The binder, a nanobody, covers a surface where strand meets helix on a Streptomyces protein containing a halobacterial output domain. Strands and helices supply mostly nonpolar side chains at the center, with charged and polar ones around the edge. All structures and binding effects here are predicted by computer, and none was measured.

Target sequence: MDQQEKAAHLERWANPHTCLARVPVRVTDVGDTGEREAVFSPPLDQDARDDLDQLIQADPCFILRLDGSAVEVRAEAHGDLGRLRPAAVLER

Starting nanobody: QVQLVESGGGSVQAGGSLRLSCAASGYTISYDIMAWFRQAPGKGDERVAVIFVYYGATNYADSVKGRFTISQDNAKNTVYLQMNSLKPEDTALYYCASATVLGGTGRYDNWGQGTQVTVSS

Modelled complex:
């Protein structure tokens, strides 16, 4: 019942001063696992979608900027929409 | 002042090759997304190649894959488009564009004026 859609940005930085990508998204929590669904808002044109897919294939890790905080996430591209997961942590 | 200048266009027979250059001035392209577009008469623009200069990663329109190659020479602040196995349907005004940030709309901040490529059968 507590899932709310929130505005965020999906970001890739080369260094603390140089942004390579900053894509507006809306995100919704998926259960209580830390995973989120993301939709592009506004929708990406085909060139921008292809470019983002290329960045994800090279490195799936992005910064999700949400509510004044920055969280490291892993993105999966599935056409127009992706799942964002918290950065993996080795178990044991 | 940022400026992009294309060169290397001309006329060739089908099956021939050309290399286009896009020289940037007024800034260094190290972090840019650089792209080549083309516009044939009476048609919309098509992005034929893109390079993410920071990663060196490239992508191509399906219509040119295997025939065109985009590359960079950061010492000369220049990107290139090597066009091989040219076809009459490749005839167009070719121009380059640059953007510093992928922003979800595909918008480019700077545009060149273009160089004509004409491929005769």

Numbering is sequential along each chain rather than by an antibody scheme. At the start, binder Y31 (CDR1) and Y54 (CDR2) lie on target A14 and L20, CDR2 and CDR3 reach across to the helix, and framework R47 forms salt bridges with target D47 and D51. Edits are always to the binder, and each trial is compared with the baseline, the best design so far.

## Trial 1: T100K/G104A

In CDR3, T100 grazes target C19 and L20, and G104 has no steady contact. Predicted affinity increases, and both edits are kept. K100 remains peripheral, while A104 packs against target P24 and P42. The added methyl may help, though the two edits cannot be separated.

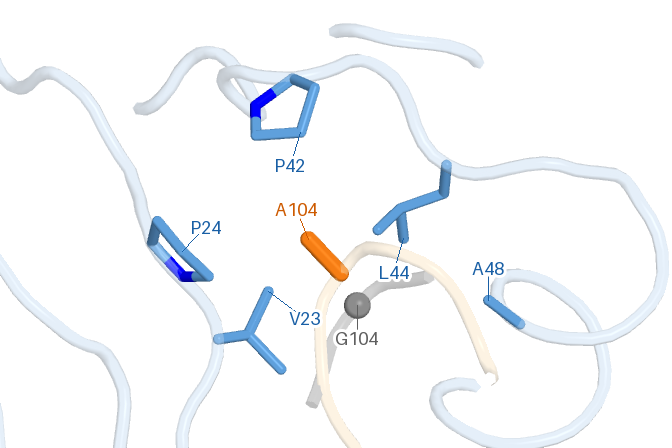
G104A near target P24 and P42, with the old side chain gray, the new one orange and target residues blue. Only one of the repeated predictions is pictured each time, with dashes for its possible hydrogen bonds; the text follows the consensus of the predictions, so the two can differ.

## Trial 2: F52G/T58G/L102A/Y108E

In CDR2, F52 rests on target D51, Q54 and L55, and the T58 backbone hydrogen-bonds to target Q54. In CDR3, L102 pairs its backbone with target L20 and R22 and packs among A21, A48, D51, L52 and L55; Y108 brushes target D51. The variant ranks far worse, with no reliable binding pose. Stripping two central hydrophobic side chains is a plausible cause.

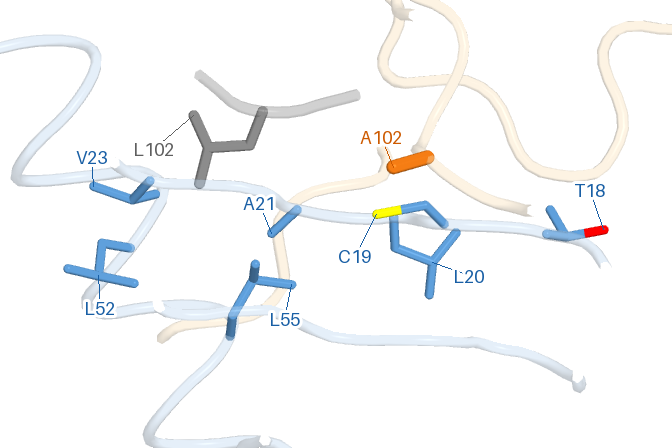
L102A overlaid on the baseline pose, near target A21, L52 and L55.

## Trial 3: F52Y/Y108V

The same F52 ring lies on the target helix, with Y108 at the fringe near target D51. The predicted loss is large, and again no pose is dependable. The added hydroxyl may not fit, or Y108 may support the shape of CDR3.

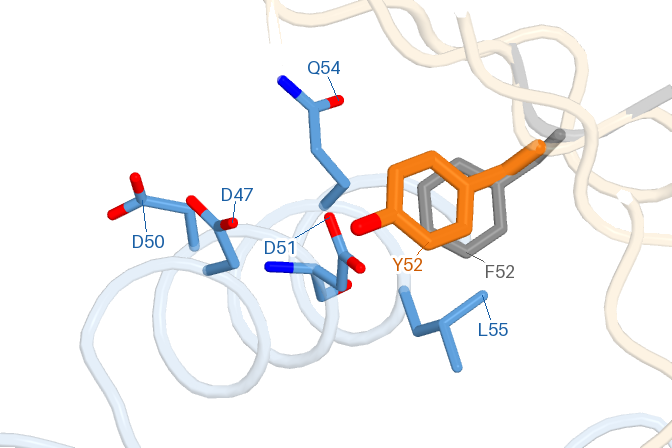
F52Y overlaid on the baseline pose, beside target D51, Q54 and L55.

## Trial 4: A57R/T58A/V101I/G106S

In CDR2, A57 skims target Q54 and T58 bonds to it through its backbone. In CDR3, V101 packs on target C19 and A21, and G106 grazes target A48. The predicted effect is positive, so all four edits enter the baseline.

R57 hydrogen-bonds to target Q54 and Q57 and lies against target Q57 and A58, while binder A58 loses the backbone bond. I101 adds contact with target L20, and the S106 backbone bonds to target D45. Polar bonds at the edge and fuller packing on the strand could both contribute.

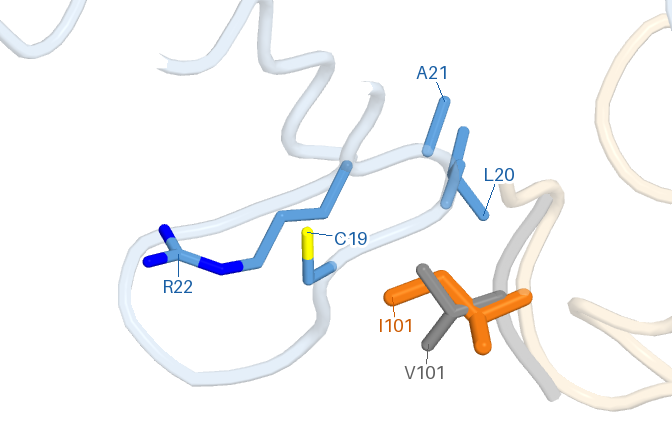
V101I against target C19, L20 and A21.

## Trial 5: I101A

I101 covers target C19, L20 and A21. Alanine here is expected to reduce affinity, so isoleucine stays. Contact with target A21 disappears, as do hydrogen bonds from binder Y31 to target N15 and from A104 and S106 to target D45. The larger side chain probably helps seat the whole loop.

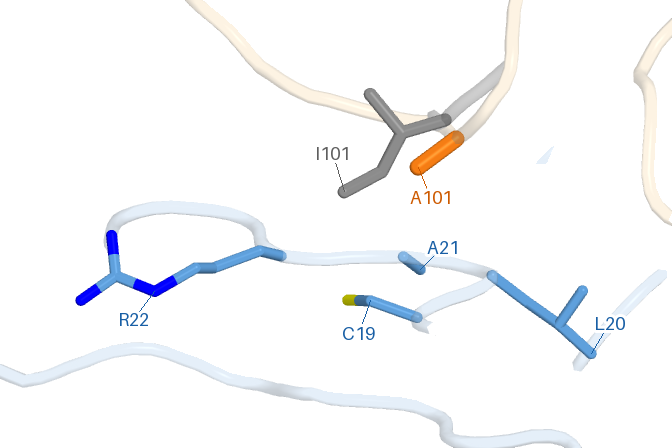
I101A beside target C19, L20 and A21.

## Trial 6: F52G/Y54Q/Y55R/G103R

Three CDR2 rings are involved: F52 on target D51 and L55, Y54 on target A14 and L20, and Y55 on target L20, L55 and A58. The tyrosines also hydrogen-bond to the target, at the A14 backbone and R12 respectively. In CDR3, G103 lightly touches target R22, V23, L44 and A48.

The design ranks far worse and has no convincing pose. Much aromatic packing is probably lost, and the new arginines may be repelled by target R12 and R22.

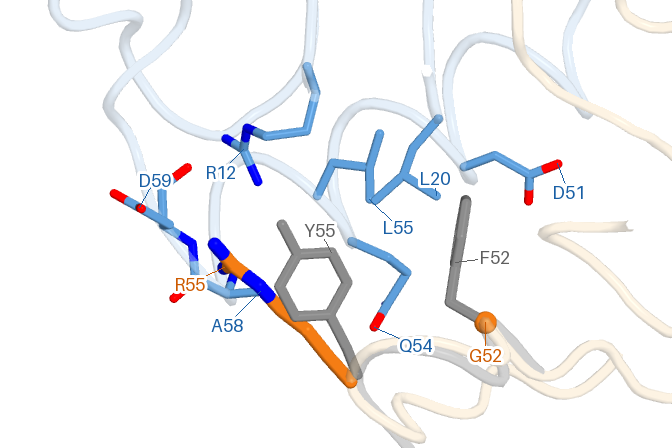
Y55R and F52G overlaid on the baseline pose, near target R12, L20, D51 and L55.

## Trial 7: G103Q

G103 makes only glancing contact with target R22, V23, L44 and A48. Glutamine brings a predicted gain and is carried forward. It only brushes target R22 and A48, but binder S106 gains hydrogen bonds to target D45 and the A48 backbone. The benefit may be indirect, since replacing glycine restricts a loop's flexibility.

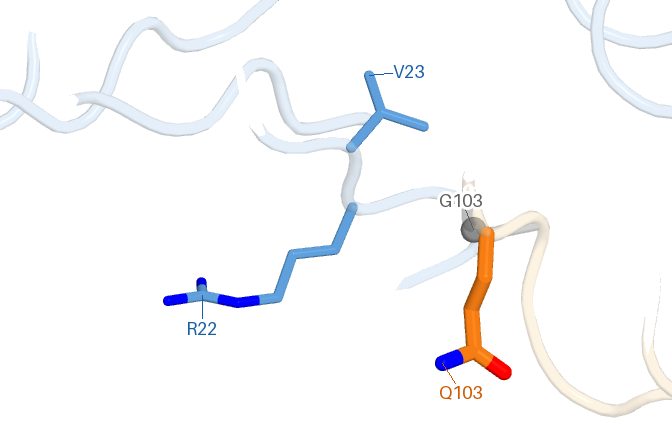
G103Q near target R22 and V23.

## Trial 8: A104V

In the current baseline, A104 forms a backbone hydrogen bond with target D45. With valine, predicted affinity decreases. V104 keeps that bond and packs on target P24, P42 and L44, but S106 loses its newly gained bonds. The extra bulk seems to shift the loop, costing more than the packing returns.

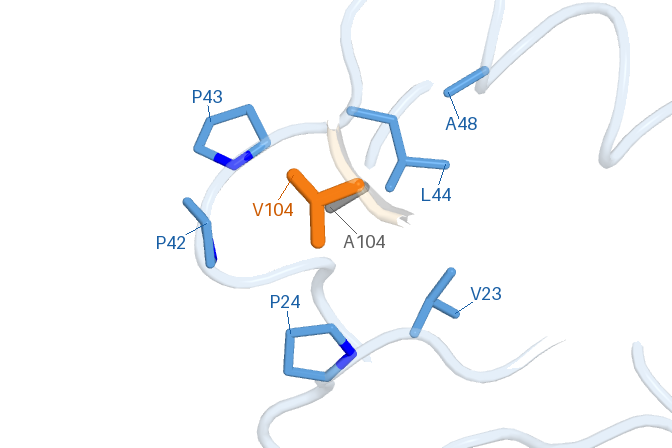
A104V among target P24, P42 and L44.

## Trial 9: K100D/I101T

K100 skims target C19 and L20, while I101 packs on both and on A21. The predicted effect is strongly negative. D100 stays peripheral, and T101 bonds to the target C19 backbone but packs only on L20. Binder L102 loses target L55, and A104 trades its bond to target D45 for contact with P24 and P42. Either the charge reversal or the more polar residue at 101 could be unsettling CDR3.

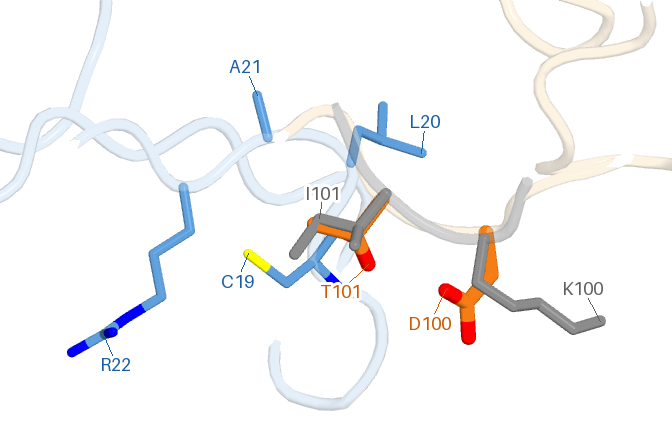
I101T and K100D along target C19, L20 and A21.

## Trial 10: Y55D/R57Y

Y55 bridges target L20, L55 and A58 and bonds to R12; binder R57 bonds to target Q54 and Q57. This pair ranks far worse, leaving the pose uncertain. Aspartate likely suits the leucine surface poorly, and tyrosine cannot offer arginine's array of hydrogen-bond donors.

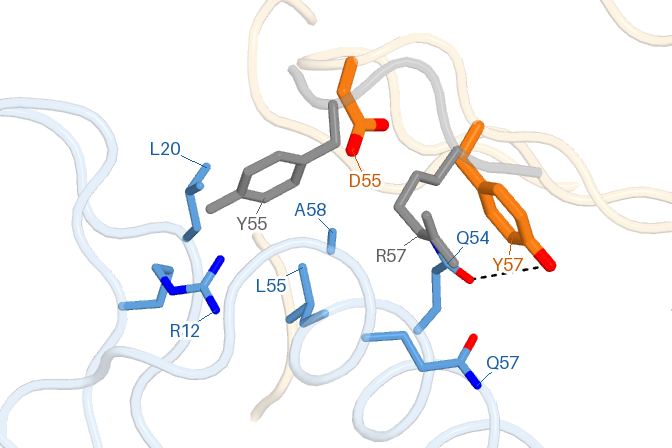
R57Y and Y55D near target R12, L20, Q54, L55 and Q57.

## Trial 11: N59F

N59, in CDR2, rests against target Q54. Predicted affinity is essentially unchanged, and asparagine is retained. F59 spreads over target D50, D51 and Q54, while L102 loses target A48 and L55. The gain at the edge may be offset at the center.

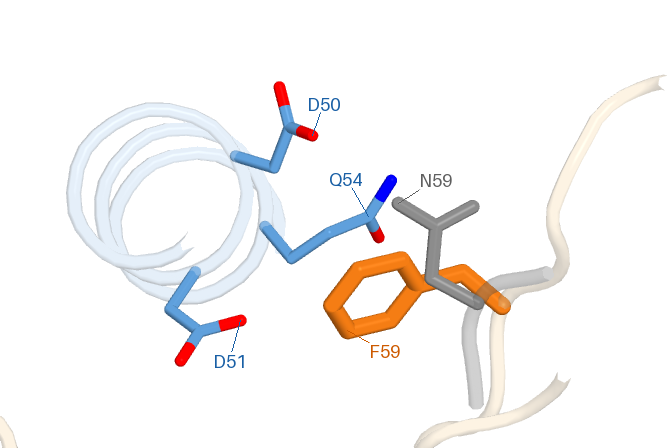
N59F beside target D50, D51 and Q54.

## Trial 12: I101W

Tryptophan replaces the isoleucine lying on target C19, L20 and A21. The result is a large predicted loss. W101 touches target C19 and L20 but misses A21, suggesting that a broad, rigid ring fits this spot poorly.

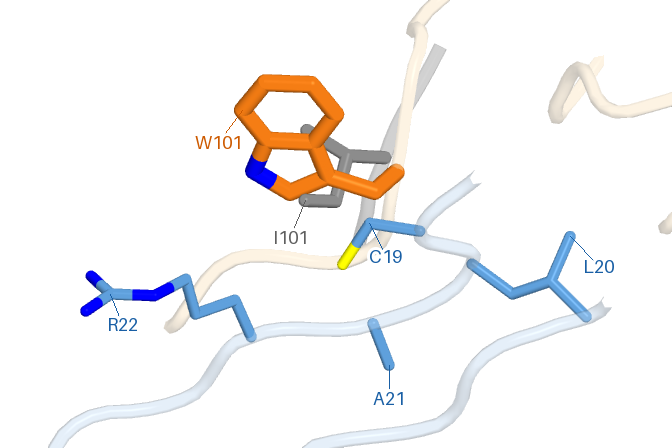
I101W against target C19, L20 and A21.

## Trial 13: I101R

Arginine takes the same place on target C19, L20 and A21. Predicted affinity decreases sharply. R101 also misses target A21, and binder R57 loses its bond to the target Q54 backbone. A positive charge is probably unwelcome on this nonpolar patch beside target R22.

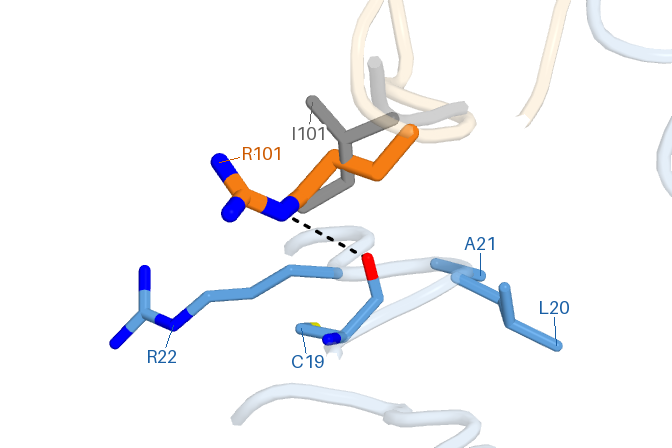
I101R near target C19, A21 and R22.

## Trial 14: F52L/Y55W/I101M/A104F

F52 contacts target D51 and L55, and Y55 contacts target R12, L20, L55 and A58. I101 covers target C19 to A21, and A104 bonds to target D45. The combination is expected to reduce affinity greatly.

Binder L52 slips off target D51, W55 lacks the bond to target R12, and M101 trades target A21 for R22. F104 gains target P24 and P42, but L102 loses target A48 and L55. Hydrophobicity apparently cannot substitute for shape.

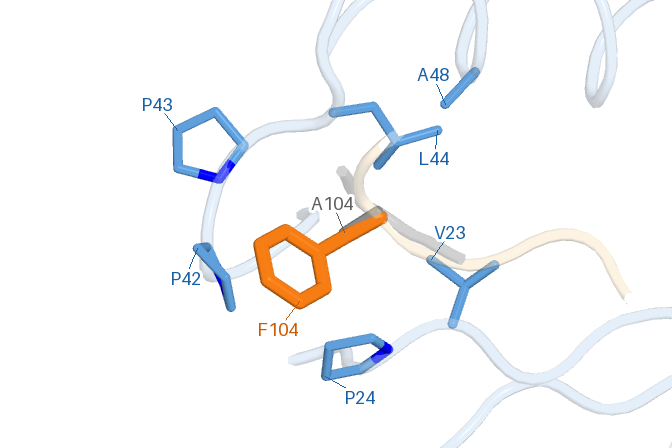
A104F near target P24, P42 and L44.

## Trial 15: R57I/I101T/Q103G/A104V

R57 bonds to target Q54 and Q57, I101 covers target C19 to A21, Q103 brushes target R22 and A48, and A104 bonds to target D45. The variant ranks worse.

I57 packs on the target helix without arginine's hydrogen bonds. T101 keeps the strand contacts and bonds to the target C19 backbone, and V104 adds packing, but S106 loses a bond to target D45. Both Q103G and A104V go against earlier single-edit results and may contribute.

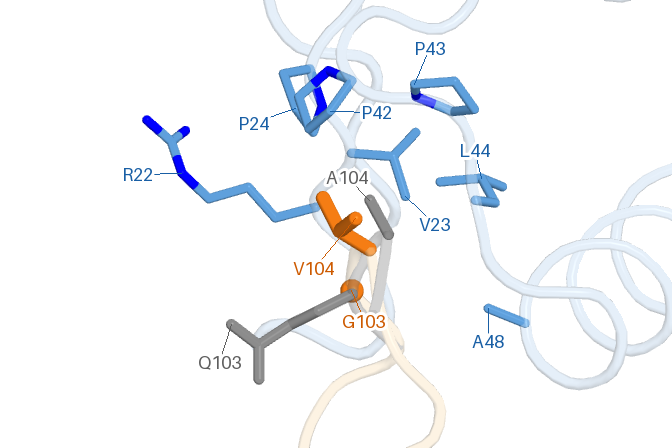
A104V and Q103G near target R22, P24, P42 and L44.

## Trial 16: L102E/A104G

L102 pairs with the backbone of target L20 and R22 and nestles between strand and helix; A104 bonds to target D45. Predicted affinity decreases steeply. G104 keeps its bond, but E102 merely grazes target R22, and Y31 and Y54 lose target L20 as the pose shifts. A carboxylate is probably too costly to bury in this hydrophobic pocket beside target D51.

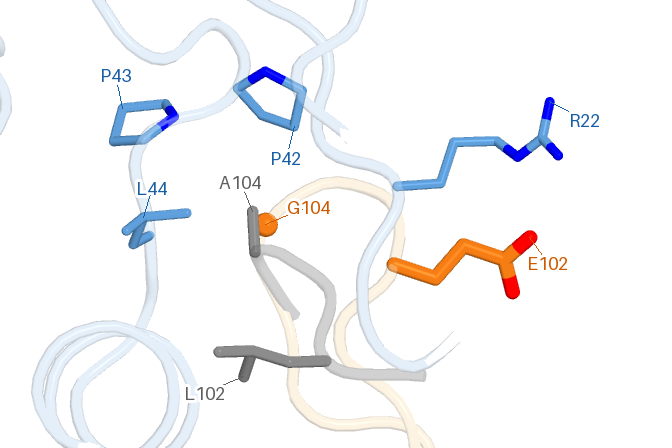
L102E and A104G near target R22, P42 and L44, with the old binder overlaid on the new pose.

## Trial 17: Y54F

Y54 packs on target A14 and L20 and hydrogen-bonds to the A14 backbone. The predicted effect is neutral, and tyrosine remains. F54 keeps the packing without the bond, suggesting that the hydroxyl contributes little.

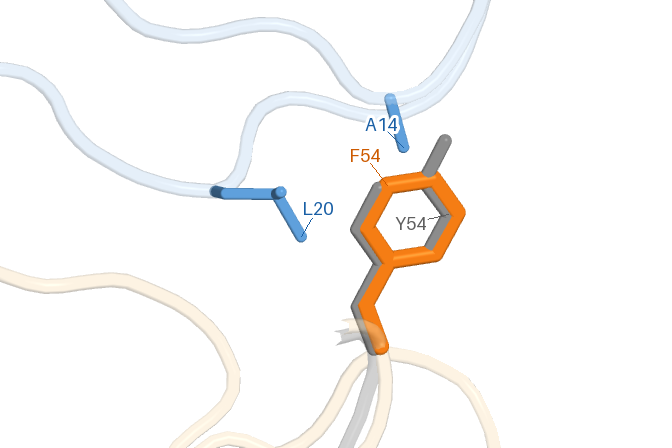
Y54F against target A14 and L20.

## The final design

The best design comes from trial 7 and carries A57R/T58A/T100K/V101I/G103Q/G104A/G106S. It ranks far better than the start, with a confidently predicted interface.

Final nanobody: QVQLVESGGGSVQAGGSLRLSCAASGYTISYDIMAWFRQAPGKGDERVAVIFVYYGRANYADSVKGRFTISQDNAKNTVYLQMNSLKPEDTALYYCASAKILQATSRYDNWGQGTQVTVSS

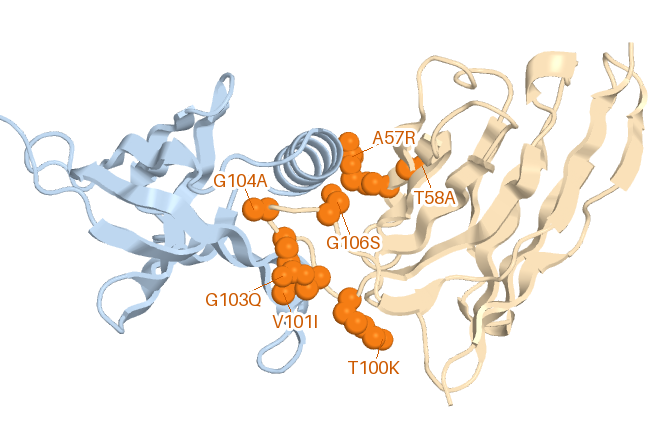
The final complex, with the target pale blue, the binder pale orange and side chains changed from the start as orange spheres.

## What this target wants

The predictions favor a closely fitted hydrophobic center. Binder L102 sits between strand and helix with its backbone paired to the strand, and I101 covers target C19 to A21, where alanine, tryptophan and arginine each fare worse. Aromatic rings at binder 31, 52, 54 and 55 cover target A14, L20 and L55, and either tyrosine or phenylalanine serves at 54. The support for F52, Y55 and L102 comes from their contacts and from combined edits.

At the edge, the favored design is polar: binder R47 meets target D47 and D51, R57 meets target Q54 and Q57, and S106 meets target D45. Glutamine is preferred to glycine at binder 103, and alanine to valine at 104. The predictions argue against charge in the hydrophobic center, removal of the CDR2 rings, and bulk that gains contacts at the edge while disturbing CDR3.